# Reading a nanobody interface, one mutant at a time

The starting design is a nanobody that lies against a largely helical patch of an ArsR family transcriptional regulator from Thermoprotei. Every structure and outcome here is computed, and none comes from a binding measurement.

Target: MRATWRSLPLHVVILELVEMKGGSLTDRELYESVRAVYDISYTEMLKALMKLELQGKLKVSTAKEGTLIVELLQNK

Starting design: EVQLVESGGGLVQPGGSLRLSCAASGYTLSTSNTGWYRQAPGKGREFVAAIDDDGGTYYADSVKGRFTISRDNSKNTVYLQMNSLRAEDTAVYYCAAISVSYGYKKYWGQGTQVTVSS

The predicted pose of the binder on its target:
């Protein structure tokens, strides 16, 4: 991904990545993009998603076969 | 297994106060990620407030300054203190907890009704 994104907090980059994908993507797609910027585990990404959902920034839903759908929330 | 039980809802006049409780069993709230959501008739479920495992608190703009989330570790319970209630706060309030220990899991309570009406 972009080299300058390494200096940004993970939660900021996650929100930008989801926005760049039209406001929604799968956990697999998100993780592939996050791994291009950060050396983190899938579980570390899930912890970041959990905090963003708790903050009302994202919605995380479970689709079939355990796939997660990550969606931006526009509610403030 | 994991159970979340909400209580403290009721009928209250505008400007009044209520305190909601979310008691957990099978899940430790003291180091947990817990939030309150609400759903008004004919509307989608909306974020209200959350407290994370580090003790950080987060609020929807519509409730900032009026609602306070807190946690009592000795009772394994999360609270939502609601002050200066308005008619638009009328909804079913749900407690939710999020776990990432073995995937991404959300647990929901059954909800407690809050009605703000003169």
């Amino acid at each position: 991904m972009r080299a300058t994104w390494r200096s940004l907090p993970l939660h900021v980059v996650i929100l930008e990545l989801v926005e760049m994908k039209g406001g929604s993507l799968t956990d697999r797609e998100l993780y592939e993009s996050v791994r291009a910027v950060y050396d983190i585990s899938y579980t570390e990404m899930l912890k970041a998603l959990m905090k963003l959902e708790l903050q009302g920034k994202l919605k995380v839903s479970t689709a079939k076969e355990g796939t997660l759908i990550v969606e931006l929330l526009q509610n403030k | 297994e994991v159970q979340l039980v909400e209580s403290g809802g009721g009928l209250v006049q505008p400007g009044g106060s209520l305190r909601l409780s979310c008691a957990a069993s099978g899940y430790t709230l003291s180091t947990s990620n817990t939030g309150w959501y609400r759903q008004a008739p004919g509307k989608g479920r909306e974020f209200v407030a959350a407290i994370d495992d580090d003790g950080g608190t987060y609020y929807a703009d519509s409730v900032k300054g009026r609602f306070t989330i807190s946690r009592d570790n000795s009772k394994n319970t999360v609270y939502l203190q609601m002050n200066s209630l308005r008619a638009e706060d009328t909804a079913v309030y749900y407690c939710a907890a999020i776990s990432v220990s073995y995937g991404y899991k959300k647990y929901w309570g059954q909800g407690t009704q809050v009605t703000v009406s003169s």

Numbering runs sequentially along each chain, without an antibody scheme.

The binder's CDR loops and framework surround the target's M50 and L54. Acidic CDR2 residues face target K51, while CDR3 covers a hydrophobic stretch and reaches target E53. Each mutant is made from, and compared with, the best design so far.

## D to S at position 52, Y to F at position 104

Problem: What follows when CDR2 loses a charge and CDR3 a hydroxyl?

Solution: Predicted binding is greatly reduced, and no reliable pose emerges. Binder D52 forms a salt bridge with target K51, and binder Y104 hydrogen-bonds to target E53. Neither replacement can make the same bond, but their effects cannot be separated here.

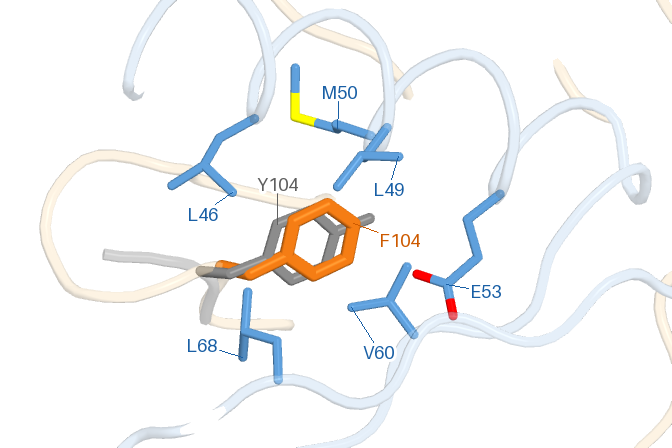
Y to F at position 104 near target M50, E53 and V60, with the old side chain gray, the new one orange and target residues blue. Dashes in these pictures mark polar contacts in a single prediction; the text goes by what most predictions agree on, which may be fewer bonds.

## Y to L at position 58, V to W at position 100

Problem: How does a smaller CDR2 residue combine with a larger CDR3 one?

Solution: The modelled interaction gets much weaker, leaving the pose uncertain. Binder Y58 rests on target Q55, and binder V100 on target L46, K47 and M50. Leucine may cover too little, or tryptophan may crowd the helix.

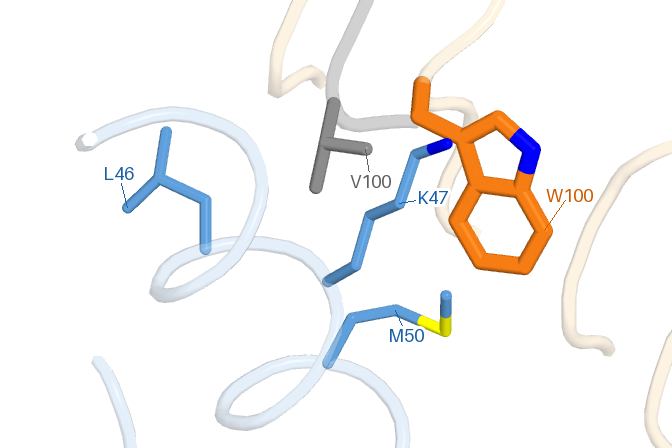
V to W at position 100, overlaid on the earlier pose beside target L46, K47 and M50.

## Y to F at position 104

Problem: What does removing this CDR3 hydroxyl do by itself?

Solution: Predicted affinity falls sharply, with no dependable pose. Binder Y104 packs against target L46, L49, M50, V60 and L68 while hydrogen-bonding to target E53. Phenylalanine retains the ring, so the hydroxyl probably helps anchor the loop. This substitution could by itself explain the first mutant's result.

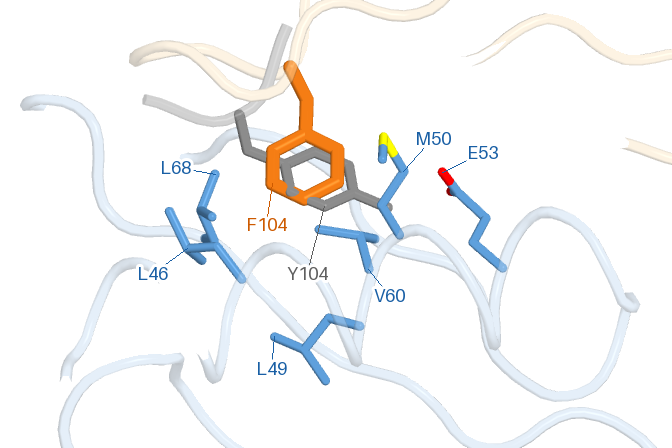
Y to F at position 104 among target L46, L49, M50, E53, V60 and L68.

## D to V at position 54

Problem: What if a CDR2 acid becomes hydrophobic?

Solution: Predicted binding is essentially unchanged. Binder D54 loses its salt bridge to target K51, and valine makes no lasting contact. Neighbouring binder D52 and D53 also pair with that lysine, perhaps making the bridge redundant. The starting design stays.

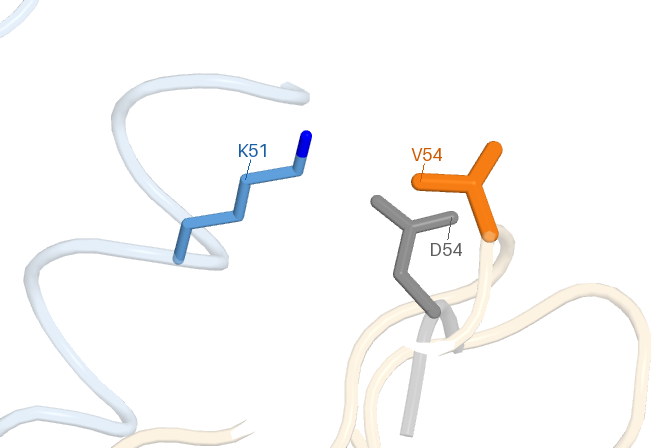
D to V at position 54 beside target K51.

## N to Q at position 33, D to K at 52, Y to F at 58, V to F at 100

Problem: How do substitutions across all three loops play out?

Solution: They are predicted to impair binding severely, and the binder cannot be placed reliably. Lysine replaces an acid paired with target K51, inviting repulsion. Binder positions 33 and 100, both against target M50, also grow, so no single cause stands out.

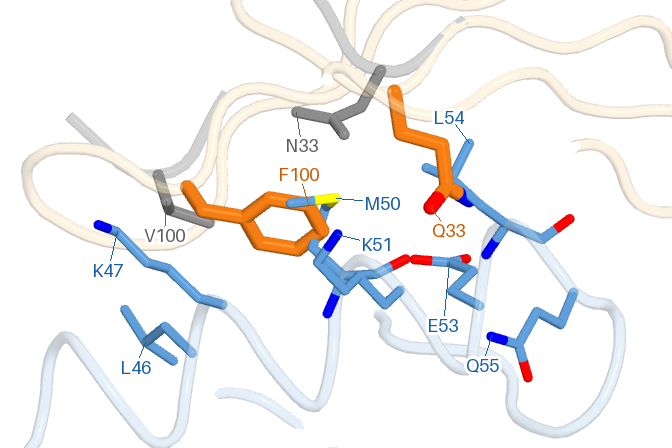
V to F at position 100 and N to Q at 33, overlaid on the earlier pose near target K47, M50 and L54.

## I to T at position 98, V to S at position 100

Problem: What happens when CDR3 becomes more polar?

Solution: Predicted affinity falls, and the pose is unresolved. Binder I98 lies against target M50, E53 and L54, and binder V100 also covers M50. Smaller, polar side chains probably shield this greasy surface less well.

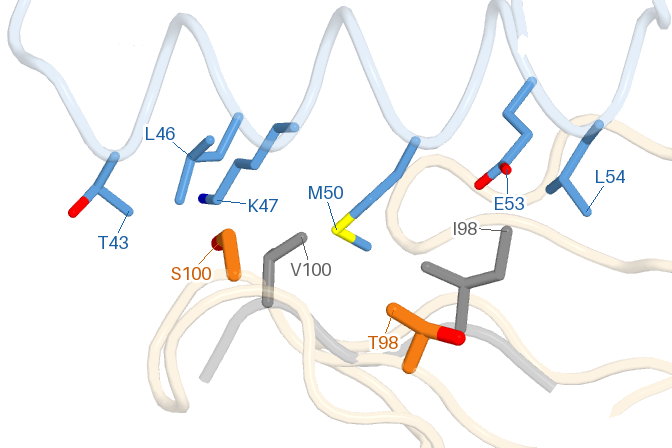
V to S at position 100 and I to T at 98 near target L46, M50 and L54.

## V to Y at position 100

Problem: How does tyrosine fare at this CDR3 position?

Solution: It is predicted to improve binding. Binder Y100 keeps valine's contacts with target L46, K47 and M50 and extends to target T43, while binder D54 gains a salt bridge to K47. Wider coverage of the helix plausibly helps. This becomes the best design so far.

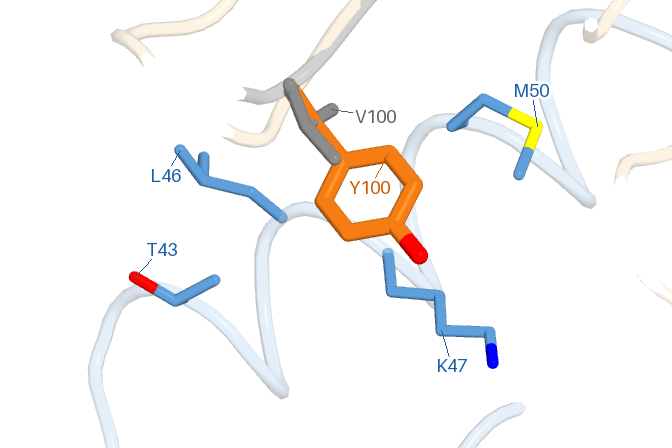
V to Y at position 100 beside target T43, L46, K47 and M50.

## Y to H at position 58, I to T at 98, Y to T at 100, K to N at 106

Problem: What comes of smaller side chains in CDR2 and CDR3?

Solution: The modelled interaction gets far weaker, without a credible pose. Binder I98 and Y100 give up bulk over target M50. Binder K106, which pairs with target E53 and hydrogen-bonds to the target's V60 backbone, loses its charge. Any of the substitutions could contribute.

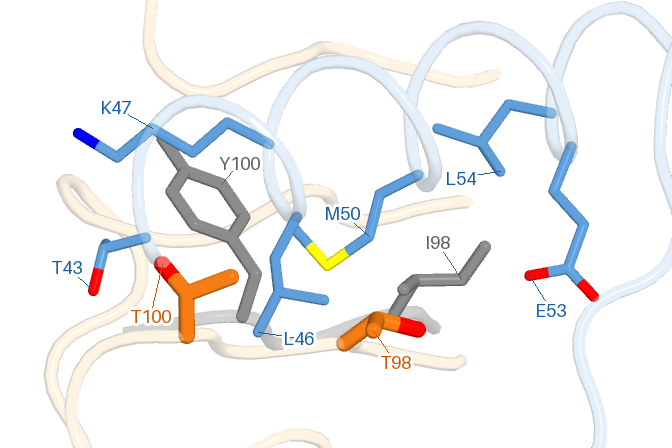
Y to T at position 100 and I to T at 98 near target T43, M50 and L54.

## N to W at position 33, T to S at 34, A to W at 50, Y to N at 58

Problem: What is the effect of reshaping CDR1 and CDR2 together?

Solution: This is predicted to diminish binding greatly, and no trustworthy pose results. Binder N33 and A50 already sit against target L54, so tryptophans may not fit. The ring that covers target Q55 disappears too.

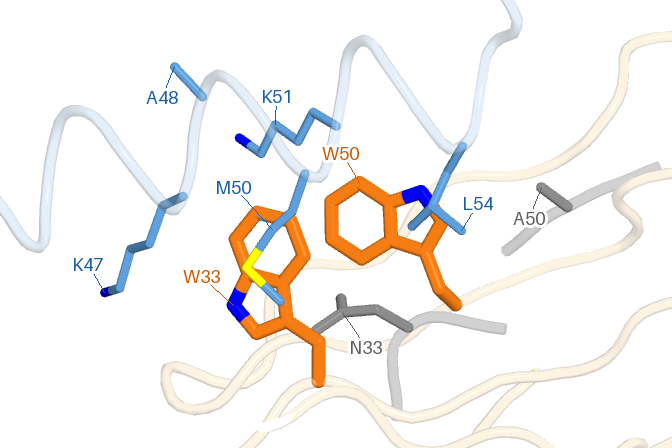
N to W at position 33 and A to W at 50 near target M50, K51 and L54.

## S to A at position 32, T to V at 34, G to D at 56, Y to F at 58

Problem: How does the design respond to these CDR1 and CDR2 substitutions?

Solution: Predicted binding is improved. Binder F58 rests on target Q55 as tyrosine did, binder V34 still only grazes target L54, and binder positions 32 and 56 make no stable contact. The contacts do not explain the gain. All four substitutions carry forward.

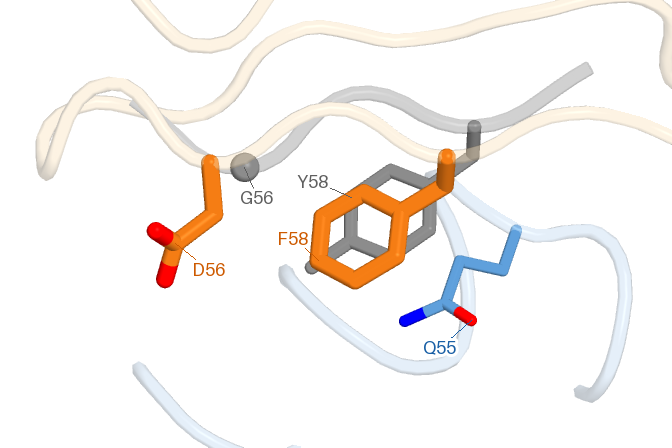
Y to F at position 58 and G to D at 56, with target Q55.

## D to E at position 53, S to D at position 99

Problem: What do a longer acid in CDR2 and a new one in CDR3 bring?

Solution: The pair is predicted to boost binding. Binder D53 by now only brushes target K47 and M50, whereas glutamate lies along K47 and forms a salt bridge. Its extra reach is a plausible cause, though binder D99, without a steady contact, is not tested separately. Both are kept.

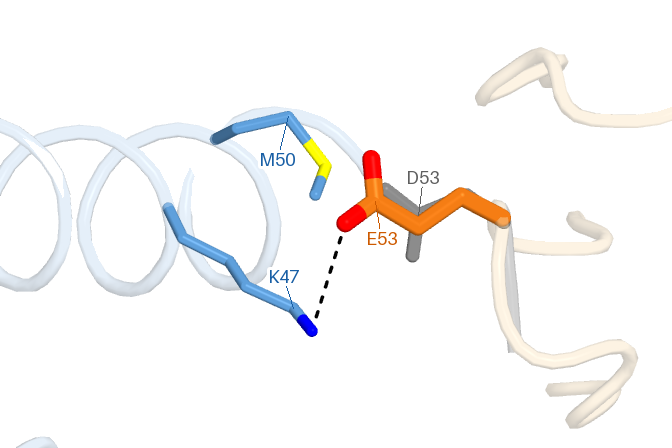
D to E at position 53 beside target K47 and M50.

## Y to F at position 100

Problem: What happens without the hydroxyl on this CDR3 ring?

Solution: Predicted affinity falls steeply. Binder F100 still covers target L46, K47 and M50 but misses T43. Binder N33 leaves target L54, binder D54 parts from target K51, and binder Y104 loses a hydrogen bond to the target's M50 backbone. The hydroxyl seems to help seat the wider interface.

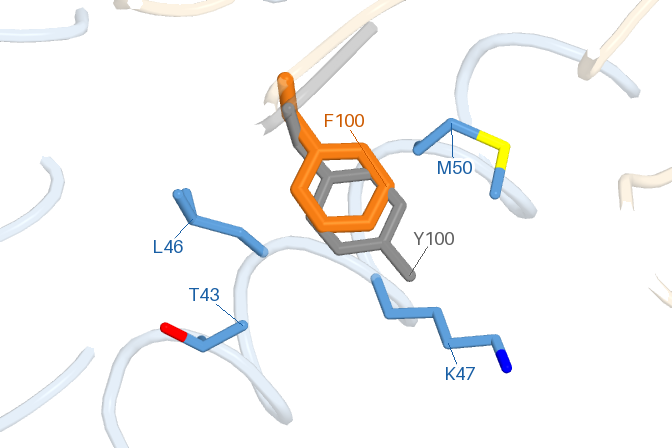
Y to F at position 100 beside target T43, L46, K47 and M50.

## Y to L at position 100

Problem: And with an aliphatic side chain here?

Solution: Predicted binding is reduced, though less than with phenylalanine. Leucine also misses target T43. Some packing appears elsewhere, but salt bridges from binder D52 to target K51 and binder D54 to target K47 go, as does binder Y37's hydrogen bond to the target's L54 backbone. Hydrophobicity alone appears insufficient.

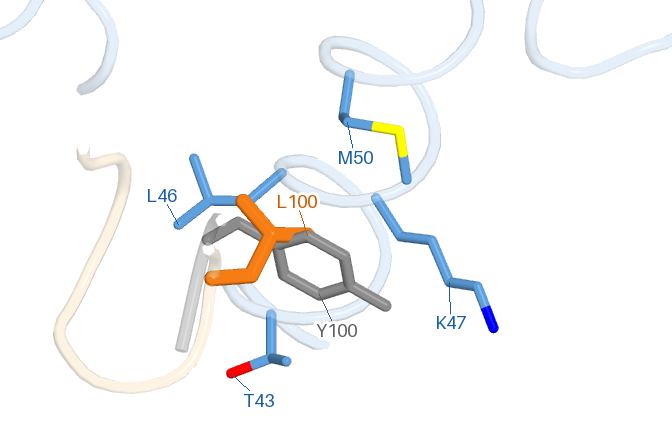
Y to L at position 100 beside target T43, L46, K47 and M50.

## A to S at position 50, I to V at 51, F to S at 58, Y to F at 100

Problem: How does phenylalanine at 100 fare alongside CDR2 substitutions?

Solution: The modelled interaction gets much weaker, and the pose is in doubt. The substitution at 100 is already costly alone. Serines may also be poor replacements for binder A50 against target L54 and binder F58 against target Q55.

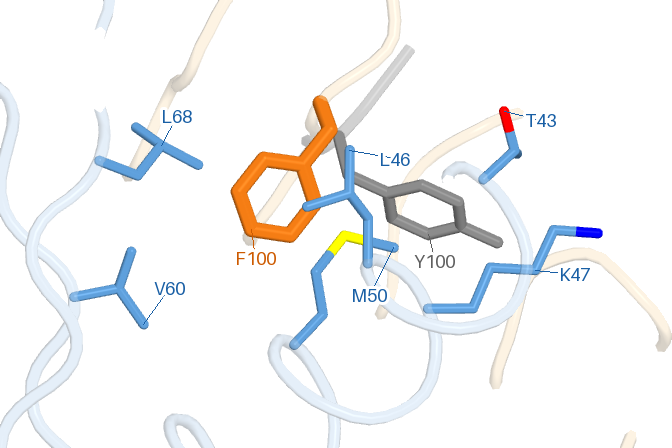
Y to F at position 100 with target T43, L46, K47, M50, V60 and L68.

## I to E at position 51

Problem: What does another acid in CDR2 do?

Solution: Predicted affinity holds about steady. Like isoleucine, binder E51 scarcely reaches target L54, and it gains no salt bridge. Charge apparently adds little without a partner. The substitution is not kept.

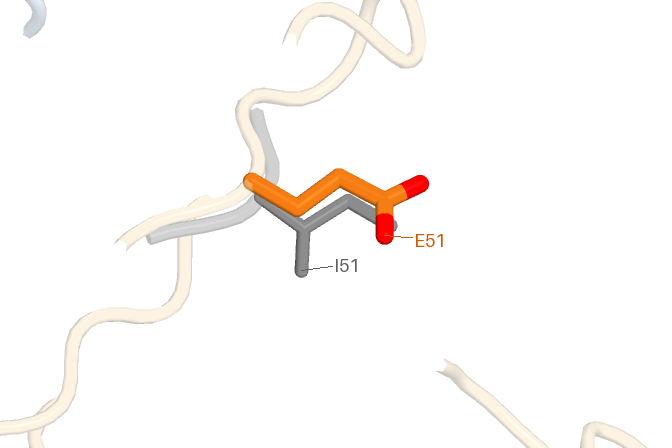
I to E at position 51, with no target residue close enough to draw.

## N to Y at position 33, D to N at position 54

Problem: How does a ring in CDR1 combine with an amide in CDR2?

Solution: Together they are predicted to impair binding heavily, with no convincing pose. Tyrosine may crowd target M50 and L54, where binder N33 sits. Binder D54 now bridges target K47 as well as K51, so its charge may matter more than before.

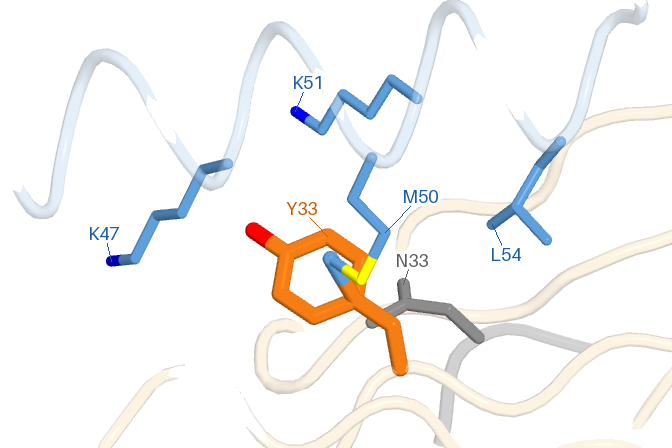
N to Y at position 33 near target K47, M50, K51 and L54.

## I to V at position 51, Y to H at position 104

Problem: What results from a shorter CDR2 residue and a different CDR3 ring?

Solution: Predicted binding is sharply reduced. Binder H104 hydrogen-bonds to target E53 and the V60 backbone but loses M50 and L68. Binder I98 also leaves target M50, and binder Y100 leaves target T43 and K47. With binder V51 still peripheral, histidine is the likelier cause, suggesting that hydrogen bonds cannot replace tyrosine's packing.

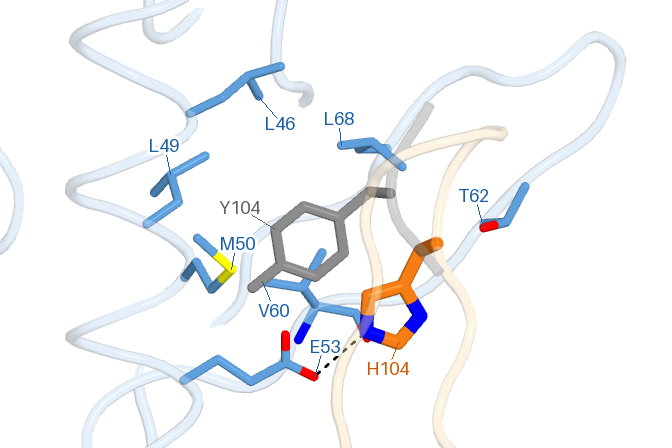
Y to H at position 104 near target M50, E53, V60 and L68.

## A to G at position 50, Y to R at position 100

Problem: What about glycine in CDR2 and a positive charge in CDR3?

Solution: Predicted affinity falls a long way. Binder R100 misses target T43 and brings a like charge near target K47, while binder G50 hardly meets target L54. Binder Y37 and Y104 lose hydrogen bonds to the target backbone. Repulsion and lost packing may both outweigh the new contacts elsewhere.

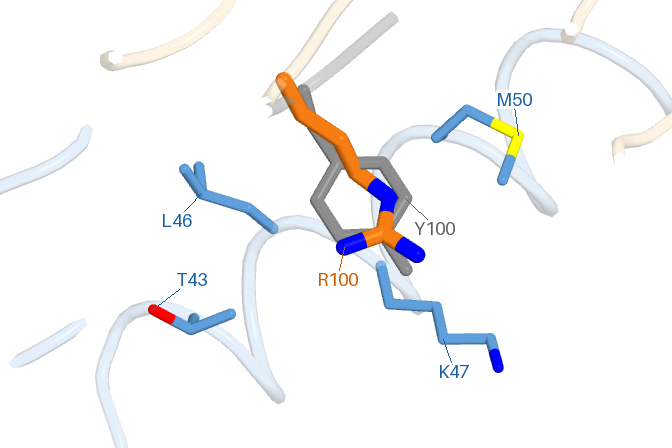
Y to R at position 100 beside target T43, L46, K47 and M50.

## N to V at position 33, I to L at 51, Y to S at 100, Y to V at 104

Problem: How does replacing these CDR3 tyrosines go alongside CDR1 and CDR2 substitutions?

Solution: The combination is predicted to diminish binding drastically, and no firm pose is found. Binder S100 and V104 probably cannot cover target M50 as the rings do, and valine cannot hydrogen-bond to target E53 with its side chain. Individual contributions remain unknown.

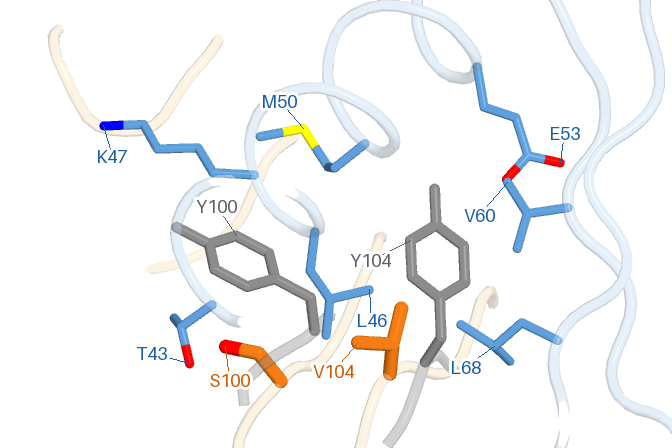
Y to V at position 104 and Y to S at 100, overlaid on the earlier pose near target M50, E53 and V60.

## The overall best design

The best design carries S to A at position 32, T to V at 34, D to E at 53, G to D at 56, Y to F at 58, S to D at 99 and V to Y at 100. Its predicted binding is far stronger than the starting design's, and its modelled interface is well defined.

Final design: EVQLVESGGGLVQPGGSLRLSCAASGYTLSTANVGWYRQAPGKGREFVAAIDEDGDTFYADSVKGRFTISRDNSKNTVYLQMNSLRAEDTAVYYCAAIDYSYGYKKYWGQGTQVTVSS

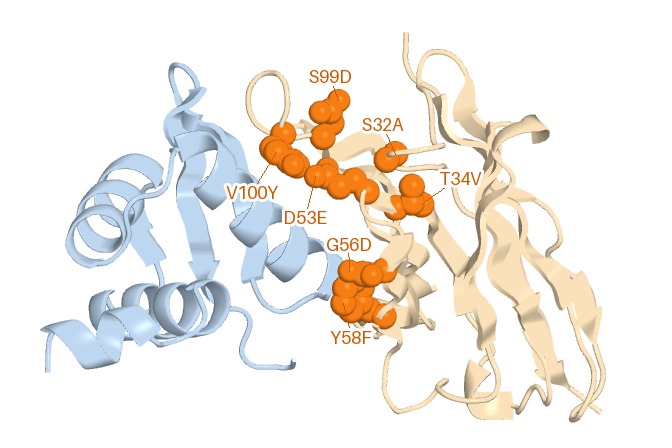
The final complex, with the target pale blue, the binder pale orange and side chains that differ from the start as orange spheres.

## What this target wants

The predictions favor tyrosines at binder positions 100 and 104. Y100 spans the target helix from T43 to M50, and Y104 combines hydrophobic packing with a hydrogen bond to target E53. Phenylalanine replaces neither.

They also favor acids at binder positions 52 to 54 that reach target K47 and K51, with K106 opposite target E53. Around target M50, L54 and Q55, the preferred binder keeps compact N33 and A50, hydrophobic I98, and aromatic F47 and F58, with Y37 bonding to the target backbone. These preferences come from modelled contacts and combined substitutions, so they are less certain.

On the same tentative evidence, the things to avoid are positive charges facing the target's lysines, bulky residues at binder positions 33 and 50, and small polar residues in place of the CDR3 side chains that cover target M50.